# Fitting a minibinder to a mixed surface on CheW

How can a helix cover a patch of hydrophobic side chains while accommodating the charges beside it? That was the problem posed by a site on the purine-binding chemotaxis protein CheW from Caldanaerobius, where isoleucines and valines lie among glutamates, a lysine and an arginine.

The target sequence: MEKQFIVFKLNDYKFMADIMDVVEIINYREPTYVPNAPSFISGIIKNRGVIVPIVDLKKRFHLEQTSNININKKIAVIQVDEIVVGLIVDDITEIIVIDDNNIKDVPEIVKEIDKKYIIGSLEYNDQLILVFNLREILSRDEKEMIKEIG

The starting minibinder, 71 residues long: MEELFRELQRLFREFERTRDDEVAERAKRVADALDDELAFGSGGTPAFRRRVRNTVNLARTYIFVKQLQRQ

Folding the sequences together gives this model.
Amino acid sequence: MEKQFIVFKLNDYKFMADIMDVVEIINYREPTYVPNAPSFISGIIKNRGVIVPIVDLKKRFHLEQTSNININKKIAVIQVDEIVVGLIVDDITEIIVIDDNNIKDVPEIVKEIDKKYIIGSLEYNDQLILVFNLREILSRDEKEMIKEIG
Amino acid sequence: MEELFRELQRLFREFERTRDDEVAERAKRVADALDDELAFGSGGTPAFRRRVRNTVNLARTYIFVKQLQRQ
């Protein structure tokens, strides 16, 4: 079956996620710090009158934070089960249509990202794109902590 | 809610064909109106309300990304 995926960047990596899991894409706004929030929460933003907790994917994936200004940054607001969170990404580049059968295992060379966050990979226009495992971004305990924020 | 939902579907199909910025803006306004009805109204079955929410989310996301790409 063909599905639509959103392609986004984190450092030199390209990822994609099912468009049906995305609530909204917005331009980056600096998250407001929340004292005593769990460490995986970078802060919150208010979007359409609703508080959205922000998760820093570079911290979660143990990727290097860049020091240069990035005007292309976006926040992808996603929904996993009953949880709504925002993910900071370096850029959103396109929507692609992919047949699930074309998704392959993650190459061994991709060692820096824990494979629990990745469902598979795809070669598209001579580039490797990693298929994001949105269900595993937050642990069960972390999902419970998020429900109590607010 | 049903009338607004049919309008969003029509506008989204038109945007897919034309990429017209005025169509995009109208679709966003209809999506906002549907959000209000989902938040403050009580109409529709749970299944129908979920379908409306999914369509609103898809339309906003698709339009945002396509407008960003600039051809």

The binder initially presented its third helix to the site, with a salt bridge contributed by its second helix. Each mutant was made from the best design so far, the current lead, and compared with it. All structures and binding changes described here were predicted by computation, not observed in experiments.

## V65E

V65E was predicted to be strongly deleterious. Val65, on the binder's third helix, had rested against the target's Ile92, Glu94 and Ile95, whereas the mutant could not be placed reliably on CheW. A carboxylate probably suited neither the isoleucines nor the neighboring negative charge.

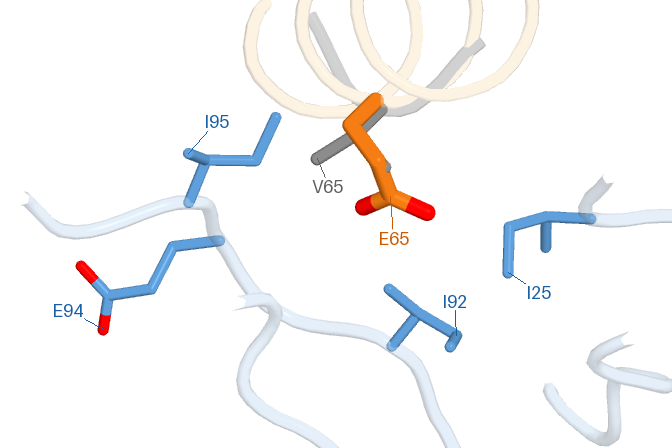
V65E laid onto the earlier pose near target Ile25, Ile92, Glu94 and Ile95, with the old side chain gray, the new one orange and target residues blue. In every panel, a dashed line is a polar contact in that particular model; the text follows the consensus of the predictions, so the two can differ.

## D32Y

The prediction for D32Y, in the second helix, was neutral. Aspartate had formed a salt bridge with target Arg48; tyrosine instead lay against that arginine and hydrogen-bonded to target Glu24. Binder Arg60 stopped packing against Arg48, gaining a salt bridge to Glu24 and a hydrogen bond to the backbone of target Val23, while binder Thr61 reached target Ile25. Gains and losses may have cancelled, and the mutation was not kept.

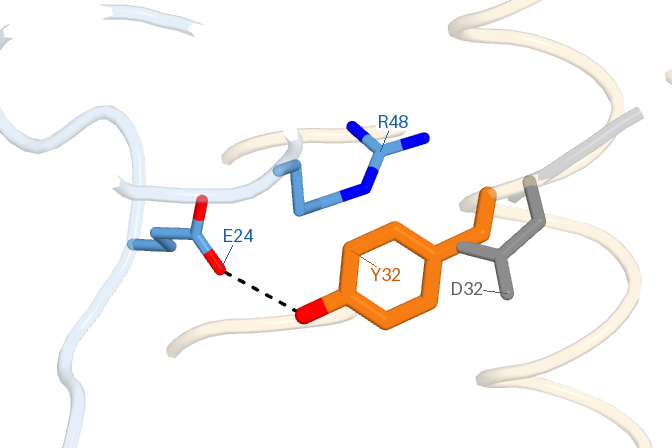
D32Y with target Glu24 and Arg48.

## N57D

N57D came out as strongly deleterious in the prediction. The binder's third-helix Asn57 had touched target Val23, and with aspartate no dependable complex emerged. Since the two side chains are nearly the same size, the likely cost was a charge held against a nonpolar neighbor, or the loss of the amide.

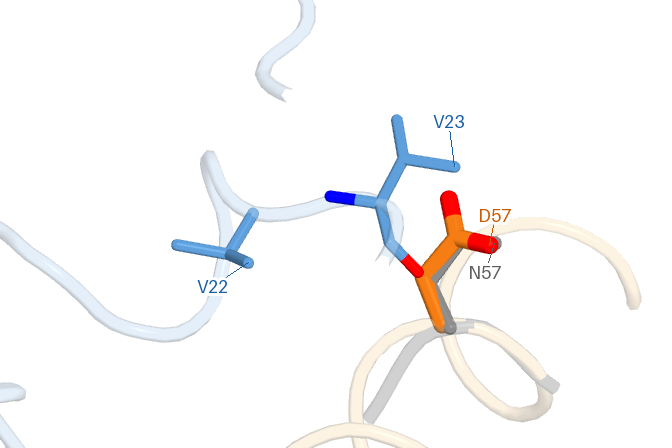
N57D laid onto the earlier pose beside target Val22 and Val23.

## R60F/L68W

Together, R60F/L68W were predicted to be strongly deleterious. On the third helix, Arg60 had leaned against target Arg48 despite their like charges, and Leu68 against target Lys74. Phenylalanine removed that pairing of charges, yet the binder's placement became uncertain. Either aromatic ring might have been a poor fit.

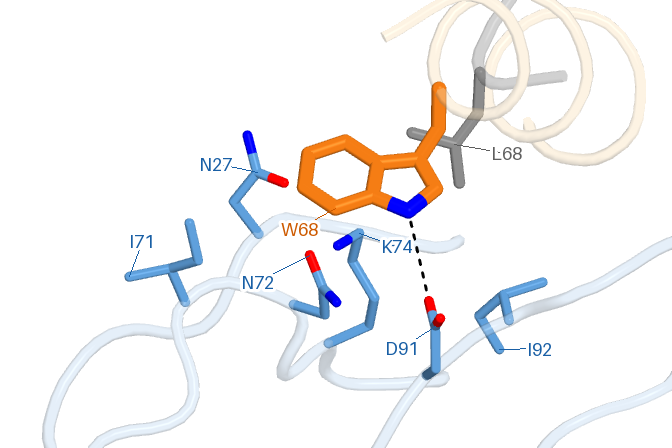
The L68W mutation of the pair, with target residues including Asn27, Lys74 and Ile92.

## T61W

A strongly deleterious effect was predicted for T61W. Thr61, on the third helix, had nestled among the target's Ile6, Ile19 and Val22, and the mutant had no convincing bound arrangement. Those neighbors are hydrophobic, but they probably left too little room for an indole ring.

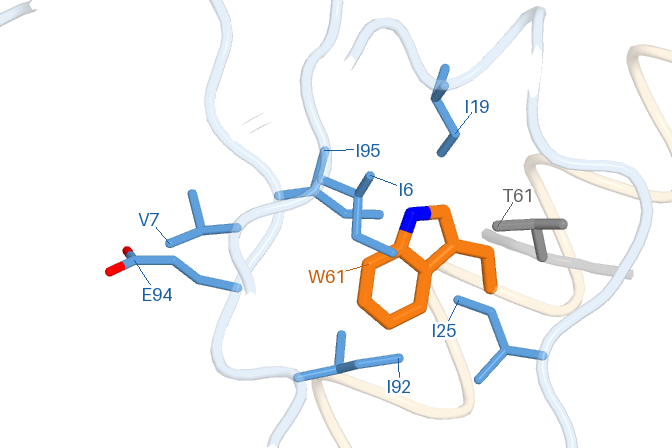
T61W amid target residues including Ile6, Ile19, Ile25 and Ile95.

## Q69M

Q69M was predicted to be deleterious, though less severely. Gln69, near the end of the third helix, had lain against target Glu94; methionine left the binding geometry unresolved. This suggested that a polar tip was useful here, and the starting design remained the current lead.

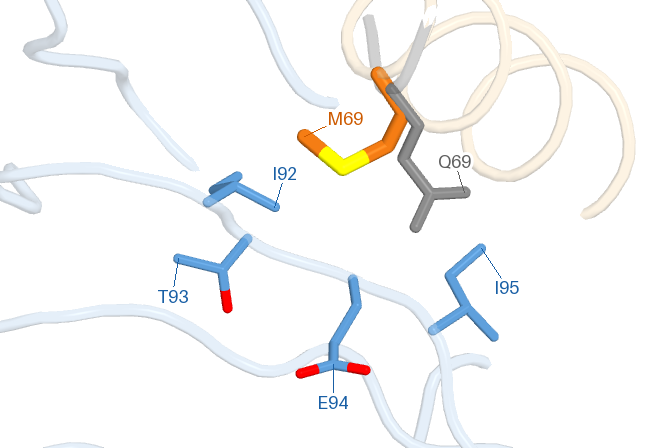
Q69M with target Ile92, Thr93, Glu94 and Ile95.

## Y62N

For Y62N, the predicted effect was neutral. Asparagine preserved the tyrosine's contact from the third helix to target Ile95, although binder Thr61 lost touch with target Val22. The aromatic ring seemed dispensable, but the current lead stayed as it was.

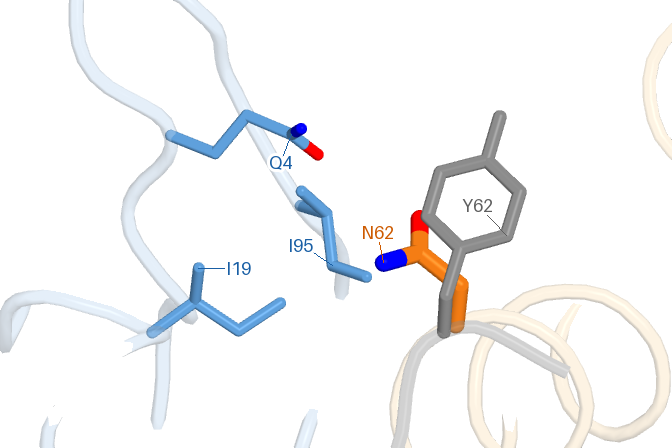
Y62N with target Gln4, Ile19 and Ile95.

## Q69E

Q69E was predicted to be beneficial. Glutamate kept the glutamine's contact with target Glu94 and added a hydrogen bond to the backbone of target Ile95. A carboxylate is a good acceptor for a backbone NH, which may have outweighed repulsion from Glu94, and methionine had offered nothing comparable. This mutant became the current lead.

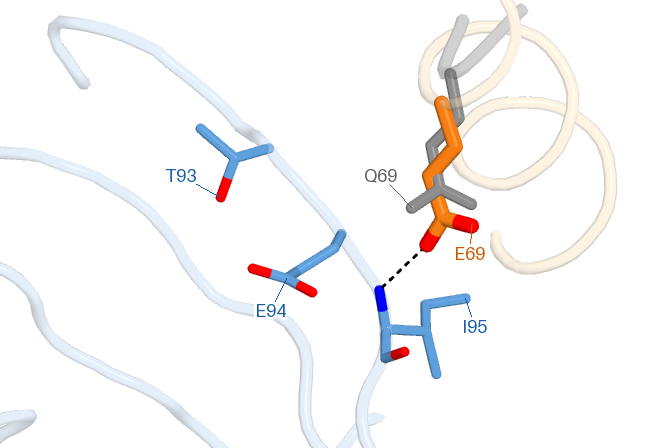
Q69E with target Thr93, Glu94 and Ile95.

## L58I/R60Q

The double mutation L58I/R60Q was predicted to be strongly deleterious. In the current lead's third helix, Leu58 met target Ile19 and Arg60 met target Arg48, but the mutant gave no trustworthy complex. Isoleucine's branching near the backbone may have disturbed the packing, or glutamine may have lacked arginine's reach. Their effects could not be separated.

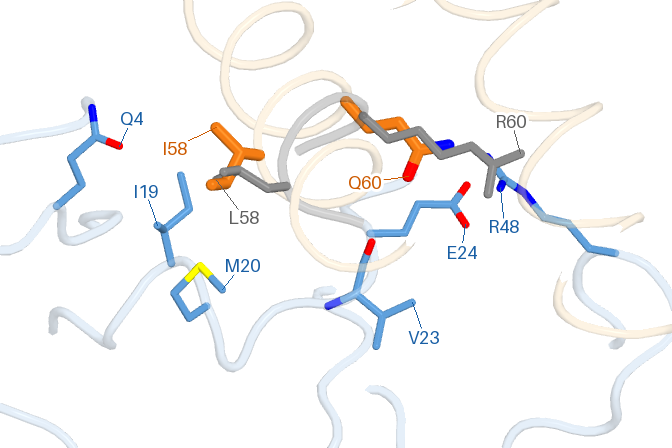
L58I/R60Q with target residues including Ile19, Met20, Glu24 and Arg48.

## A39R/N54Q

The prediction for A39R/N54Q was beneficial. Neither original residue had a persistent target contact in the current lead. Arg39 now reached from the second helix to hydrogen-bond with the backbone of target Arg48, while Gln54, on the third, just grazed target Met20. The longer side chains plausibly extended the interface, though neither was tested alone. Both were carried forward with Q69E.

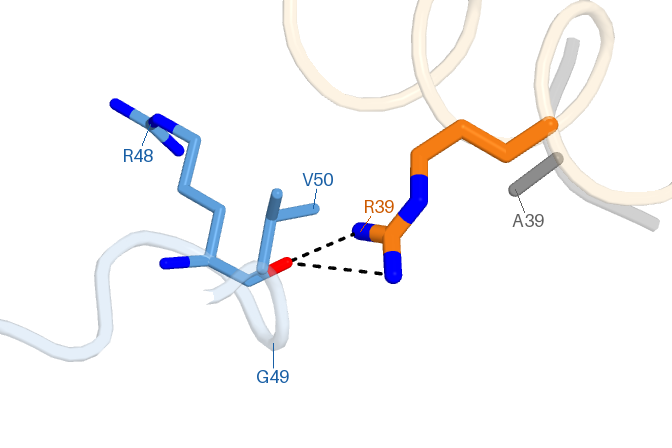
The A39R mutation of the pair, with target Arg48, Gly49 and Val50.

## V65F

V65F was predicted to be strongly deleterious. Binder Val65 had still been seated against target Ile92, Glu94 and Ile95, and phenylalanine left no well-defined complex. Because this replacement remained hydrophobic, size or shape was the likelier problem.

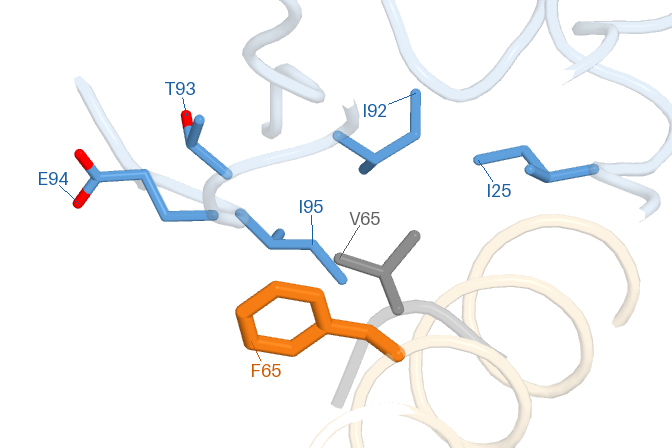
V65F with target Ile25, Ile92, Thr93, Glu94 and Ile95.

## N57I/F64Y

With N57I/F64Y, the predicted effect was strongly deleterious. On the third helix, Asn57 had contacted target Val23, and Phe64 had covered target Ile25, Ile26 and Lys74. The mutant could not be positioned with confidence. A branched residue at 57 might have fitted badly, or the new hydroxyl at 64 might have been buried without a partner.

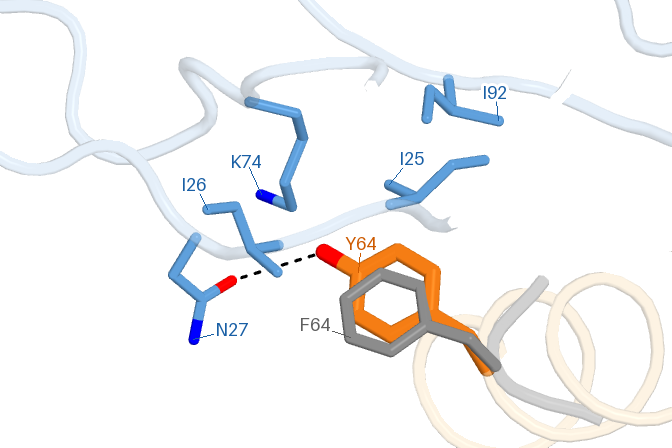
The F64Y mutation of the pair, with target residues including Ile25, Ile26 and Lys74.

## R19L

R19L, in a binder loop, was predicted to be beneficial. Neither arginine nor leucine made lasting contact with CheW, although elsewhere binder Arg60 gained packing against target Glu24. The contacts did not clearly explain the gain. R19L joined the current lead.

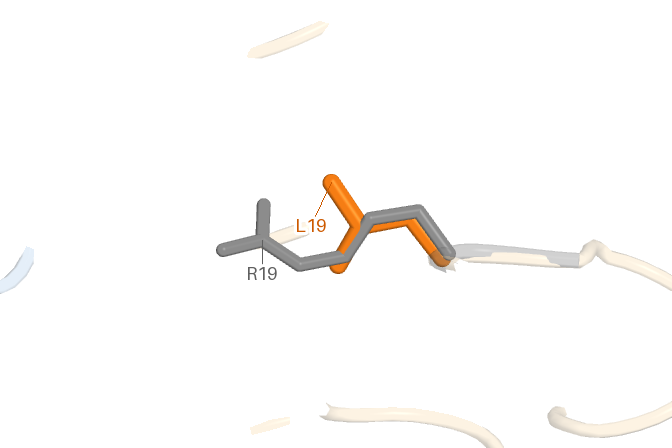
R19L, with no target residue near enough to be drawn.

## V65S

A strongly deleterious outcome was predicted for V65S. Where the binder's valine had fitted against target Ile92, Glu94 and Ile95, the small, polar serine yielded no reliable placement. Taken with glutamate and phenylalanine, it suggested that this position needed both nonpolar character and compact size.

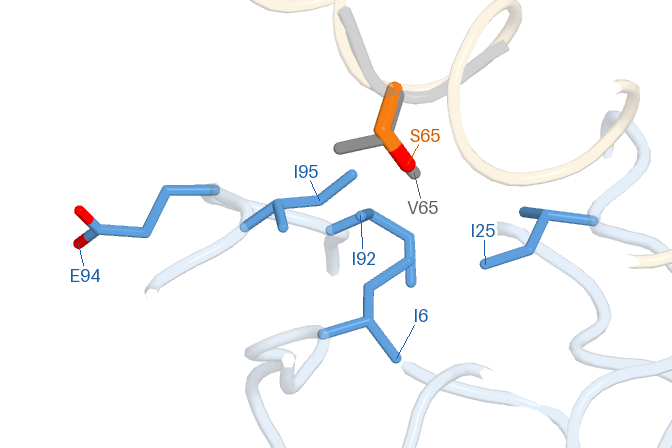
V65S with target Ile6, Ile25, Ile92, Glu94 and Ile95.

## E16Q

E16Q was predicted to be neutral. This position on the binder's first helix had no stable contact with the target before or after, so its charge probably mattered little to the interface. The mutation was not retained.

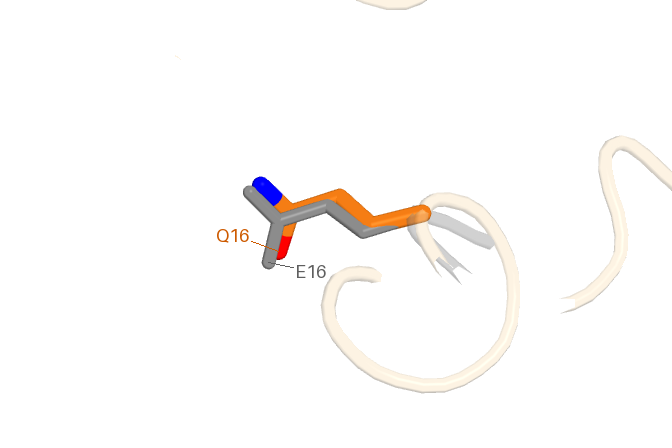
E16Q, with no target residue close enough to appear.

## N57Y/L68F

The pair N57Y/L68F was predicted to be strongly deleterious. The third-helix residues Asn57 and Leu68 had touched target Val23 and Lys74 respectively, and with two aromatic replacements the binding mode became uncertain. Crowding at either position was plausible, but neither could be blamed individually.

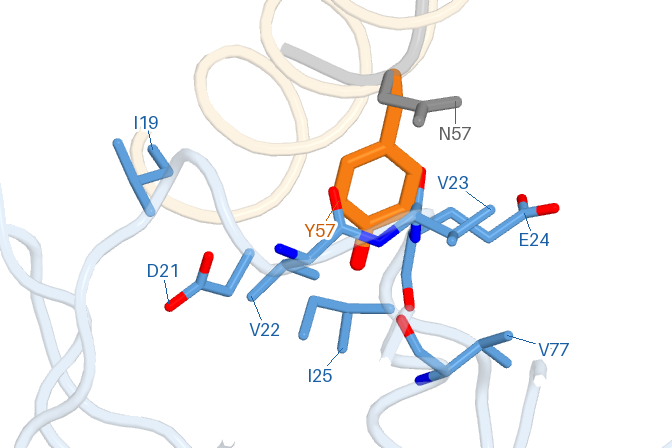
The N57Y mutation of the pair, with target residues including Val22, Val23 and Glu24.

## R19L/A39R/N54Q/Q69E

The best design overall carried R19L/A39R/N54Q/Q69E. Relative to the start, the combination was predicted to be strongly beneficial, and its interface was modelled with confidence.

The final sequence: MEELFRELQRLFREFERTLDDEVAERAKRVADALDDELRFGSGGTPAFRRRVRQTVNLARTYIFVKQLERQ

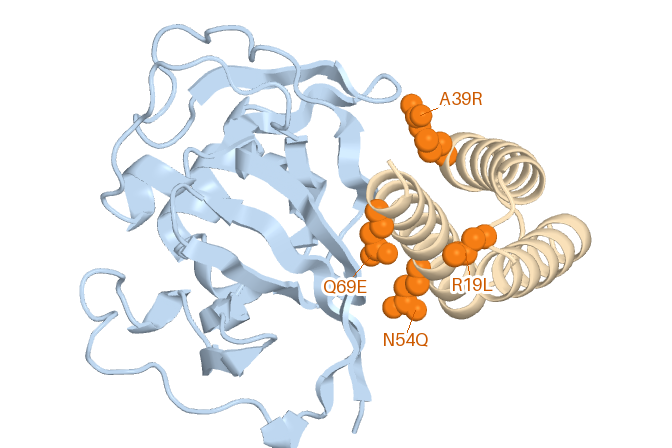
The whole final complex, with the target pale blue, the binder pale orange and side chains that differ from the start as orange spheres.

What, then, did CheW want from a binder? The predictions favored a closely fitted third helix, with compact Thr61 against target Ile6, Ile19 and Val22, and compact, nonpolar Val65 against target Ile92, Glu94 and Ile95. Around them, hydrophobic Leu58 covered target Ile19 and Met20, Phe64 and Leu68 shared the area around target Lys74, and uncharged Asn57 met target Val23. Binder position 62 accepted either tyrosine or asparagine.

At the edges, the predictions favored polar side chains able to reach the target's backbone: Glu69 to Ile95, and Arg39, introduced together with Gln54, to Arg48. Binder Asp32 formed a salt bridge with that same arginine, though tyrosine did about as well. Leucine was preferred at loop position 19, for reasons that remained unclear.

The changes to avoid in the binder, by these predictions, were a negative charge at 57 or 65, a large ring at 61 or 65, serine at 65 and methionine at 69. Replacements at 58, 60, 64 and 68 were disfavored only in pairs, so their individual needs stayed uncertain. Still, neither pair that removed binder Arg60 was predicted to help, despite its closeness to the positive charge of target Arg48.